# Residue replacements in a nanobody against an XRE family transcriptional regulator

The target is an XRE family transcriptional regulator from unclassified Caudoviricetes.

Target sequence: MKLMSVGELLKDGYLEPSGMSLNELASKLEVSPSSLSRVITGKSVLTVEMAIKLESVWPRKAYTWLHHQLKHQLQEVGYYD

Starting nanobody, numbered sequentially along the chain: QVKLEESGGGLVQAGRSLRLSCAASEHLDSLESMGWFRQAPGKERESVAVIDIPLDSPSYADSVKGRFTISRDNAKKTLYLQMNSLKPEDTAVYYCAALGKYSGSKWSWGQGTQVTVSS

In silico complex, binder last:
């Protein structure tokens, strides 16, 4: 089974259930909407800085976001635990 | 797709404790996250406590820190919420929720259990 990307996790697990728009989240994170959109679509990685900023919106800790991203990135290149 | 069933709610005096249970239909290690959420009348549903399953890492809302403890028993496929020092403002319907780790996953929700804290 294919793990969620960190972008899918953010979009489907948090943003959509919250009812917040992408623009509202970008404003709360103090990032541009295009920067956030690229992370959600997998065109950019979730940075440490952005992961820390997510703690201001949801109680999920930054390192759990980054750990999930790492697991997905490894799976994408054929590494399996 | 995981099915969740909460139990342990009830009427309790302020300052007392309750323990909520949430039975899951599958092994917890297949999940990304589990948590407890609550909704008081006229308010939006809010996160109470969430646990990252792979790292066994809990997080708590500020309003419950030091009073509530999330835990789990993998053998019983059960998530717990120990609620100590209950206050009337903790009165709400409490929901267990779980998020799978694979593409296409969405939060699954139990039907909820009522917790009422009297002064």
């Amino acid at each position: 089974m294919k793990l969620m990307s960190v972008g899918e996790l953010l979009k489907d697990g948090y943003l959509e259930p919250s009812g917040m728009s992408l623009n509202e989240l970008a404003s709360k994170l103090e990032v541009s909407p295009s920067s956030l959109s690229r992370v959600i679509t997998g065109k950019s990685v979730l940075t440490v800085e952005m992961a820390i900023k997510l703690e201001s919106v949801w109680p999920r800790k930054a390192y759990t976001w980054l750990h999930h991203q790492l697991k997905h990135q490894l799976q994408e290149v054929g590494y399996y635990d | 797709q995981v099915k969740l069933e909460e139990s342990g709610g009830g009427l309790v005096q302020a300052g007392r404790s309750l323990r909520l249970s949430c039975a899951a239909s599958e092994h917890l290690d297949s999940l990304e996250s589990m948590g407890w959420f609550r909704q008081a009348p006229g308010k939006e549903r809010e996160s109470v406590a969430v646990i990252d399953i792979p790292l066994d890492s809990p997080s708590y809302a500020d309003s419950v820190k030091g009073r509530f403890t999330i835990s789990r028993d993998n053998a019983k496929k059960t998530l717990y919420l120990q609620m100590n020092s209950l206050k009337p403002e903790d009165t709400a319907v409490y929901y267990c929720a779980a998020l799978g780790k694979y593409s296409g996953s969405k939060w699954s929700w139990g039907q909820g259990t009522q917790v009422t804290v009297s002064s």

All structures and binding effects described here are computed estimates that await experimental confirmation.

## Isoleucine in place of Tyr102

The binder is altered in CDR3 by isoleucine in place of Tyr102, which lies against target Met1, Lys2 and Leu3. Its predicted grip loosens, and the starting design remains the running best. Isoleucine still reaches Met1 and Lys2, but both it and binder Lys101 lose Leu3. The broad ring probably covers the target's N-terminal segment better than a short, branched chain.

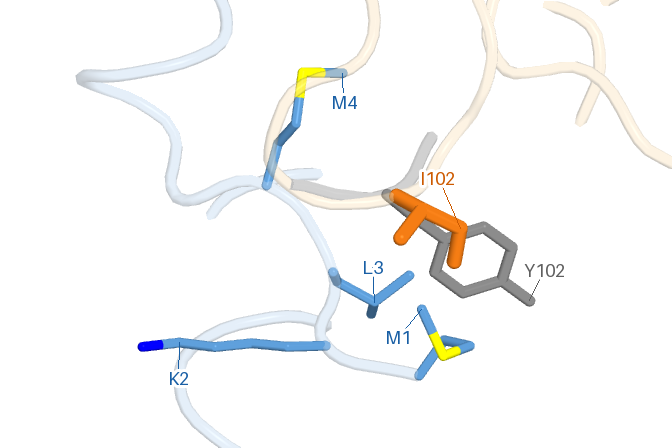
Isoleucine (orange) in place of Tyr102 (gray), with target Met1, Lys2, Leu3 and Met4 (blue). These views use one predicted model apiece and draw its polar contacts as dashes; some don't hold up in repeat predictions, and the text doesn't count them.

## Isoleucine in place of Glu32

Binder Glu32, in CDR1, forms a salt bridge with target Arg60 and rests against target His68, to which it hydrogen-bonds. In silico, isoleucine here should raise affinity, and this candidate becomes the running best. Ile32 contacts target Leu9, Arg60 and His68, while binder Ser33 loses its hydrogen bond to Arg60. Nonpolar packing may outweigh the lost polar bonds because isoleucine costs less to remove from water.

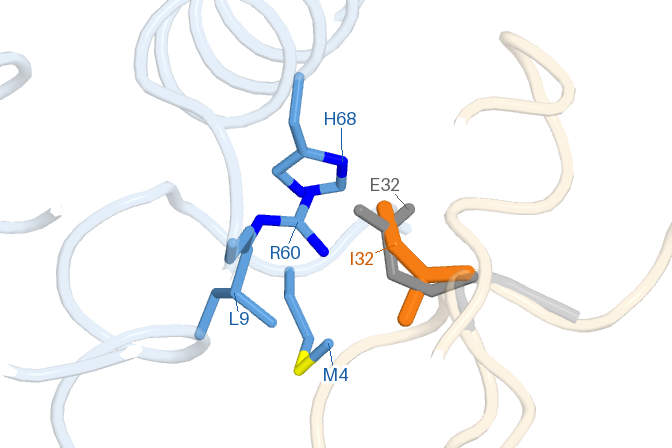
Isoleucine in place of Glu32, with target Met4, Leu9, Arg60 and His68.

## Tyrosine in place of Leu99

Leu99, in the binder's CDR3, touches target Met4. With tyrosine in its place, predicted binding is much weaker than for the running best. The complex cannot be modelled reliably, so the new contacts are unknown. A rigid ring with a polar tip may not fit here.

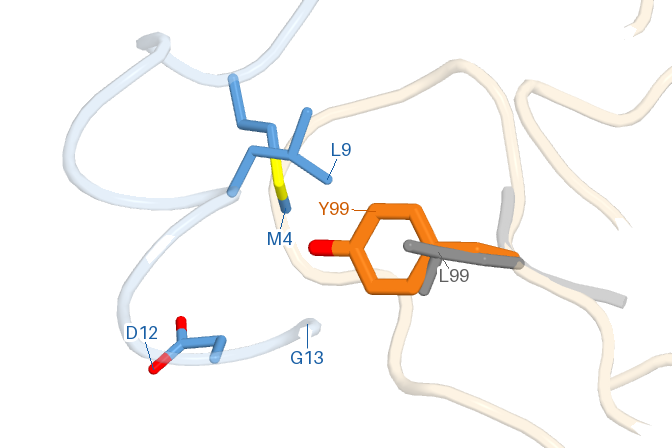
Tyrosine in place of Leu99, with target Met4, Leu9, Asp12 and Gly13.

## Arginine in place of Ser33

This candidate has arginine in place of Ser33, a CDR1 residue that only grazes target Tyr14 and Arg60. The computed effect is a large decrease in binding. Arg33 meets target Gly13 and Tyr14 and hydrogen-bonds to the Gly13 backbone, and binder Asp52 and Trp107 gain hydrogen bonds too. However, Asp52 loses target Thr64, and binder Leu55 loses target Tyr63 and His67. The bulky side chain may lever CDR2 away from that helix.

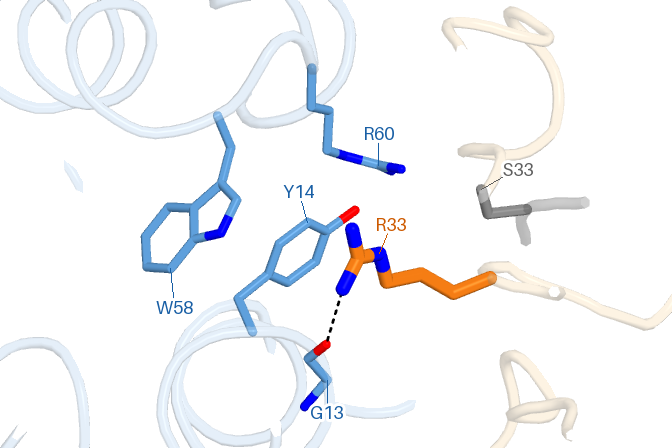
Arginine in place of Ser33, with target Gly13, Tyr14, Trp58 and Arg60.

## Threonine in place of Pro58 and arginine in place of Ser103

The binder receives threonine in place of Pro58, which brushes target Lys61, and arginine in place of Ser103, which hydrogen-bonds to target Glu8 and the Lys2 backbone. Its modelled hold tightens, and both replacements are carried forward. Thr58 stays peripheral. Arg103 keeps the backbone bond, lies along Lys2 and Glu8, and forms a salt bridge with Glu8. That bridge plausibly offsets the nearby positive charge of Lys2 and the loss of binder Leu99's contact with target Met4, although neither replacement is tested alone.

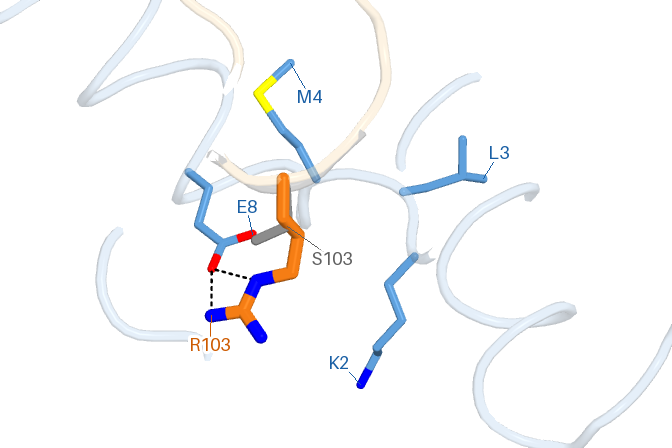
Arginine in place of Ser103, with target Lys2, Leu3, Met4 and Glu8.

## Alanine in place of Tyr102 and proline in place of Arg103

Binder Tyr102 covers target Met1 through Leu3, while binder Arg103 engages target Lys2 and Glu8. Alanine and proline in their respective places are expected to lower affinity. Ala102 makes almost no contact. Pro103 rests on target Lys2, Leu3 and Met4, but the salt bridge and backbone hydrogen bond disappear, consistent with proline having neither a charge nor an amide hydrogen. Either replacement could be responsible.

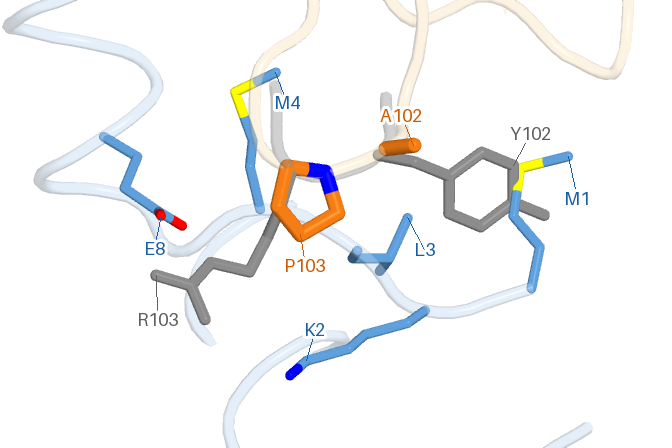
Alanine in place of Tyr102 and proline in place of Arg103, with target Met1 through Met4 and Glu8.

## Serine in place of Lys101

Binder Lys101 leans on target Leu3 and shares a backbone hydrogen bond with target Met4. With serine in its place, computed binding is weaker than for the running best. The backbone bond survives but the Leu3 contact does not, suggesting that lysine's long hydrocarbon stem provides useful packing.

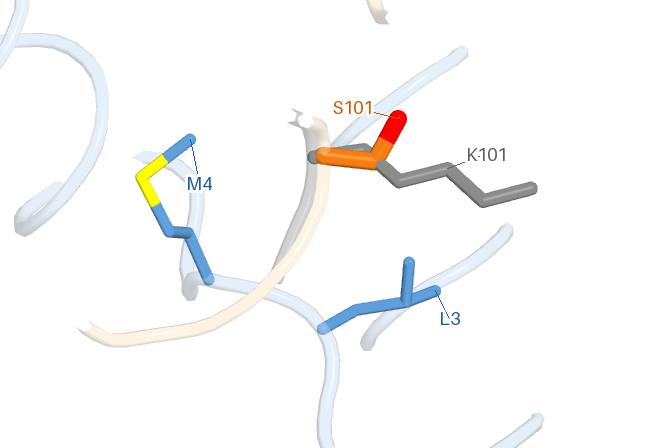
Serine in place of Lys101, with target Leu3 and Met4.

## Leucine in place of Ser33

Leucine takes the place of binder Ser33, which has only marginal contact with target Tyr14 and Arg60. The predicted change in binding is a decrease. Leu33 settles against Tyr14, and some packing appears elsewhere, but binder Ser59 loses its hydrogen bond to the target Pro59 backbone. As with arginine, extra bulk here seems to disturb neighbouring contacts.

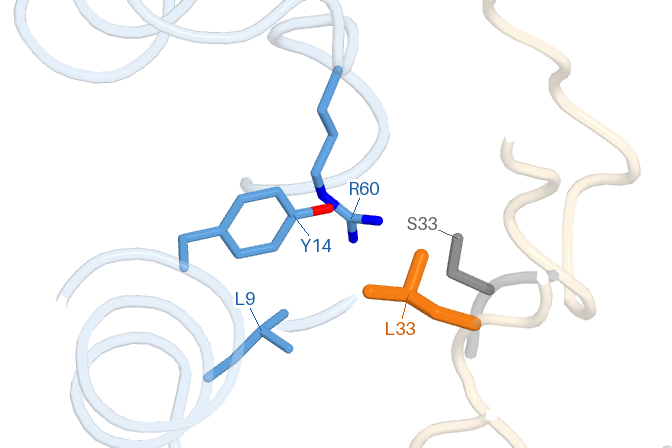
Leucine in place of Ser33, with target Leu9, Tyr14 and Arg60.

## Tyrosine in place of Lys101

The binder is given tyrosine in place of Lys101, the residue that contacts target Leu3 and pairs with the Met4 backbone. Its predicted grip loosens sharply. Tyr101 retains both interactions, and binder Ile32 gains contact with target Leu9, so the contacts do not explain the decline.

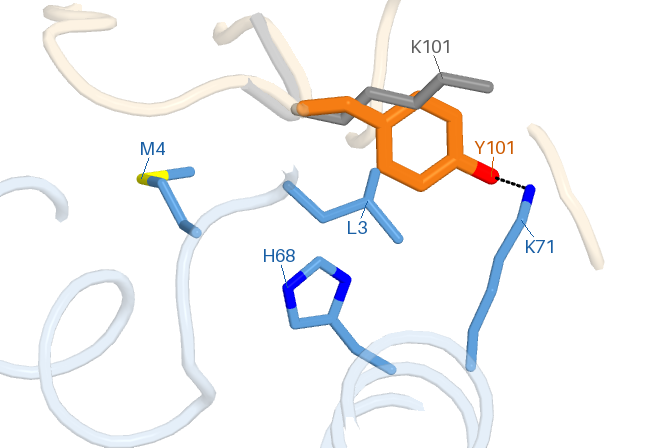
Tyrosine in place of Lys101, with target Leu3, Met4, His68 and Lys71.

## Serine in place of Leu55 and glutamine in place of Trp107

Binder Leu55 sits against target Tyr63, Thr64 and His67, while binder Trp107 covers target Gly13 and hydrogen-bonds to its backbone. In silico, serine and glutamine in their respective places should greatly lower affinity. Ser55 merely skims Thr64, and Gln107 keeps the hydrogen bond but shifts its packing to target Pro17. Lost hydrophobic coverage is the likely cause, though the share of each replacement is unknown.

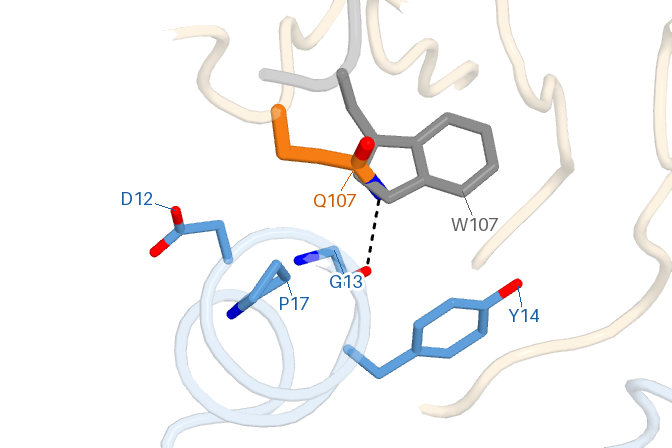
Glutamine in place of Trp107, with target Asp12, Gly13, Tyr14 and Pro17.

## Serine in place of Thr58 and arginine in place of Gly100

Binder Thr58 and Gly100 lightly touch target Lys61 and Met4, respectively. With serine at 58 and arginine at 100, modelled binding is about the same as for the running best, and neither is kept. Ser58 still only grazes Lys61, and Arg100 scarcely reaches target Met1 and Met4. Both positions probably contribute little directly.

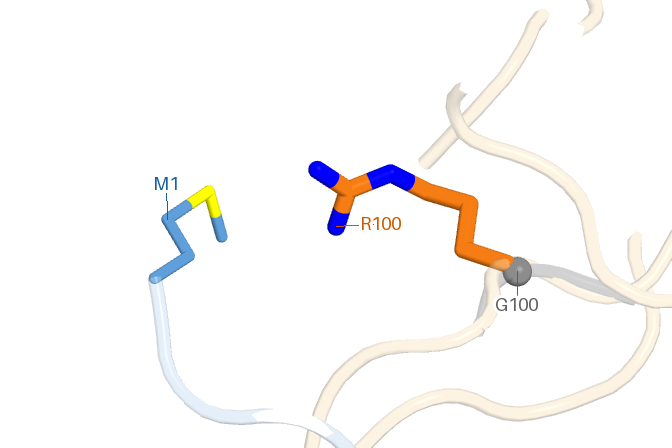
Arginine in place of Gly100, with target Met1.

## Methionine in place of Leu99

This candidate has methionine in place of Leu99, which in the running best makes faint contact with target Leu9, Gly13 and Tyr14. Computed binding is essentially unchanged, and leucine stays. Met99 fits against target Met4, Leu9 and Gly13, yet the added packing brings no evident benefit. Its flexibility may let it fit where tyrosine apparently cannot.

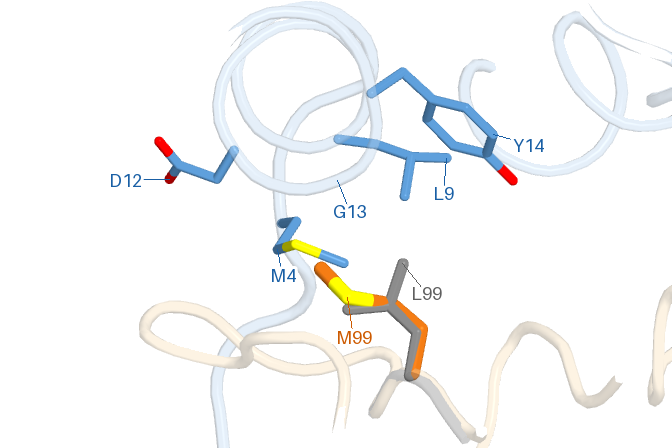
Methionine in place of Leu99, with target Met4, Leu9, Gly13 and Tyr14.

## Serine in place of Asp52 and methionine in place of Pro54

The binder's CDR2 takes serine in place of Asp52, which forms a salt bridge with target Arg60 and touches Thr64, and methionine in place of Pro54, which skims target His67. Its predicted hold becomes far looser. No dependable arrangement of the complex emerges. Losing the charge pair or proline's restraint on the loop could each account for this.

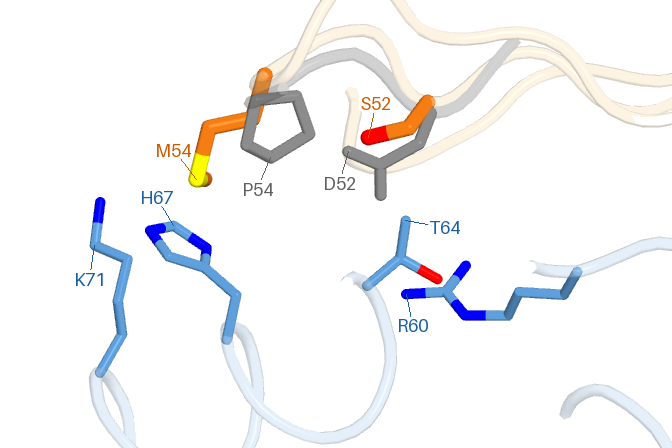
Serine in place of Asp52 and methionine in place of Pro54, with target Arg60, Thr64, His67 and Lys71.

## Tyrosine in place of Ile32 and proline in place of Arg103

In the running best, Ile32 contacts target His68, and Arg103 bonds to target Glu8 and the Lys2 backbone. Tyrosine at 32 together with proline at 103 is expected to lower affinity severely. The binder's placement is too uncertain to assign contacts. Proline presumably removes the same bonds as before, and tyrosine may crowd its site, but their effects cannot be separated.

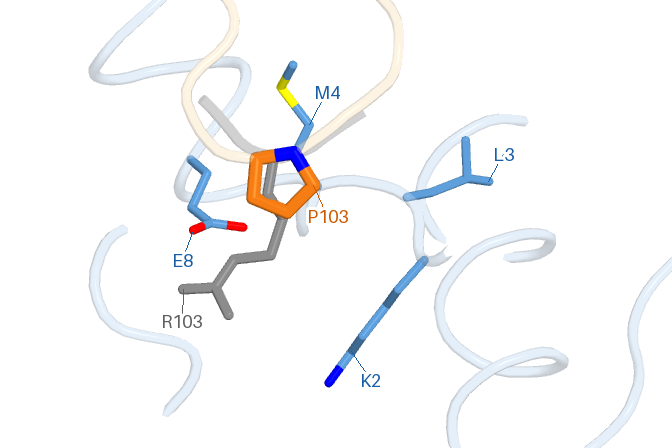
Proline in place of Arg103, with target Lys2, Leu3, Met4 and Glu8.

## Glutamate in place of Asp52

Binder Asp52 pairs with the charge of target Arg60 and touches target Thr64. With glutamate in its place, predicted binding is stronger, and this candidate becomes the running best. Glu52 preserves both interactions and also packs against Arg60. Binder Ile32 gains target Leu9 and binder Pro54 gains target His67, although binder Leu55 loses Thr64 and Ser59 loses its hydrogen bond to target Pro59. The extra methylene may let the salt bridge form at a more comfortable spacing.

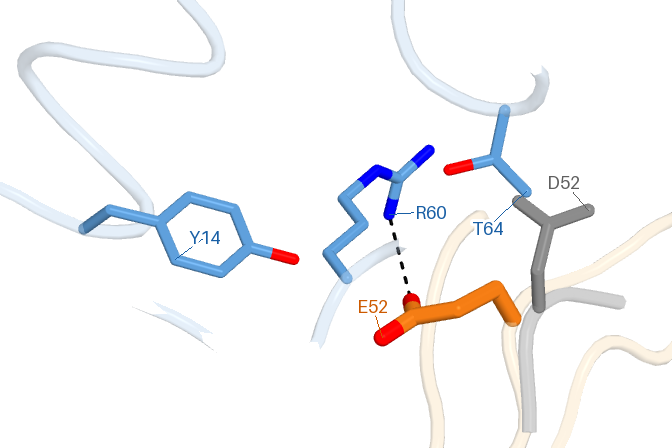
Glutamate in place of Asp52, with target Tyr14, Arg60 and Thr64.

## Leucine in place of Ser33, alongside Glu52

Leucine again replaces binder Ser33, which still hardly contacts target Tyr14 and Arg60. The computed result is a large drop in binding. Leu33 lies against Tyr14 and binder Glu52 gains a hydrogen bond to target Thr64, but binder Ile32 loses Arg60. This again suggests that a larger residue here makes its contacts at its neighbours' expense.

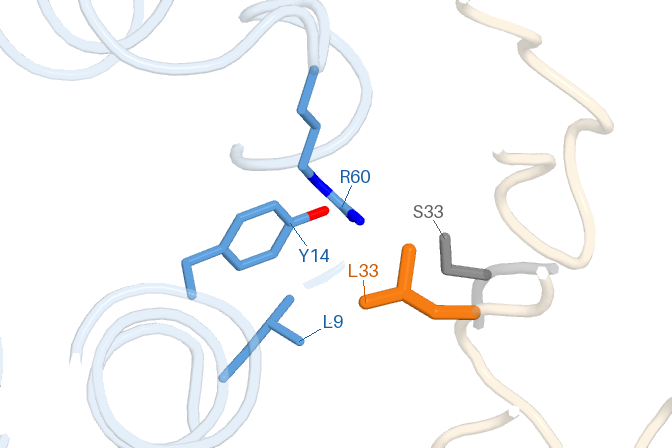
Leucine in place of Ser33, with target Leu9, Tyr14 and Arg60.

## The final design and what the target favors

The best design overall has this sequence: QVKLEESGGGLVQAGRSLRLSCAASEHLDSLISMGWFRQAPGKERESVAVIEIPLDSTSYADSVKGRFTISRDNAKKTLYLQMNSLKPEDTAVYYCAALGKYRGSKWSWGQGTQVTVSS

It carries Ile32, Glu52, Thr58 and Arg103. Its interface is modelled with confidence, and its predicted binding is far better than that of the starting nanobody.

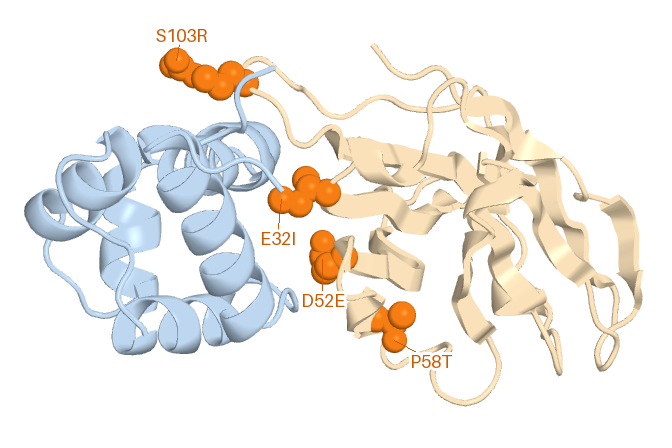
The final complex, with the target in pale blue, the binder in pale orange and the side chains that differ from the start as orange spheres.

The predictions favor a CDR3 that follows the target's N-terminal segment, with backbone hydrogen bonds from binder positions 101 and 103, lysine at 101 and a broad aromatic ring at 102. Positive side chains suit the adjacent acidic helix, where binder Arg103 meets target Glu8 and binder Lys106 meets target Asp12 and Glu16. Binder Trp107 covers target Gly13.

Around target Arg60 and the following helix, the predictions favor an aliphatic residue at binder position 32 and an acid at 52, with glutamate ahead of aspartate. Binder Pro54, Leu55 and Ser57 complete the contact with that helix.

They argue against enlarging binder Ser33, placing tyrosine at 99 or 101, or shortening the side chains at 101 or 102. Proline at 103, polar replacements of Leu55 and Trp107, and removal of the acid at 52 also look unfavorable, though that evidence comes only from paired replacements. An added contact does not by itself improve predicted binding, particularly when it displaces an existing one.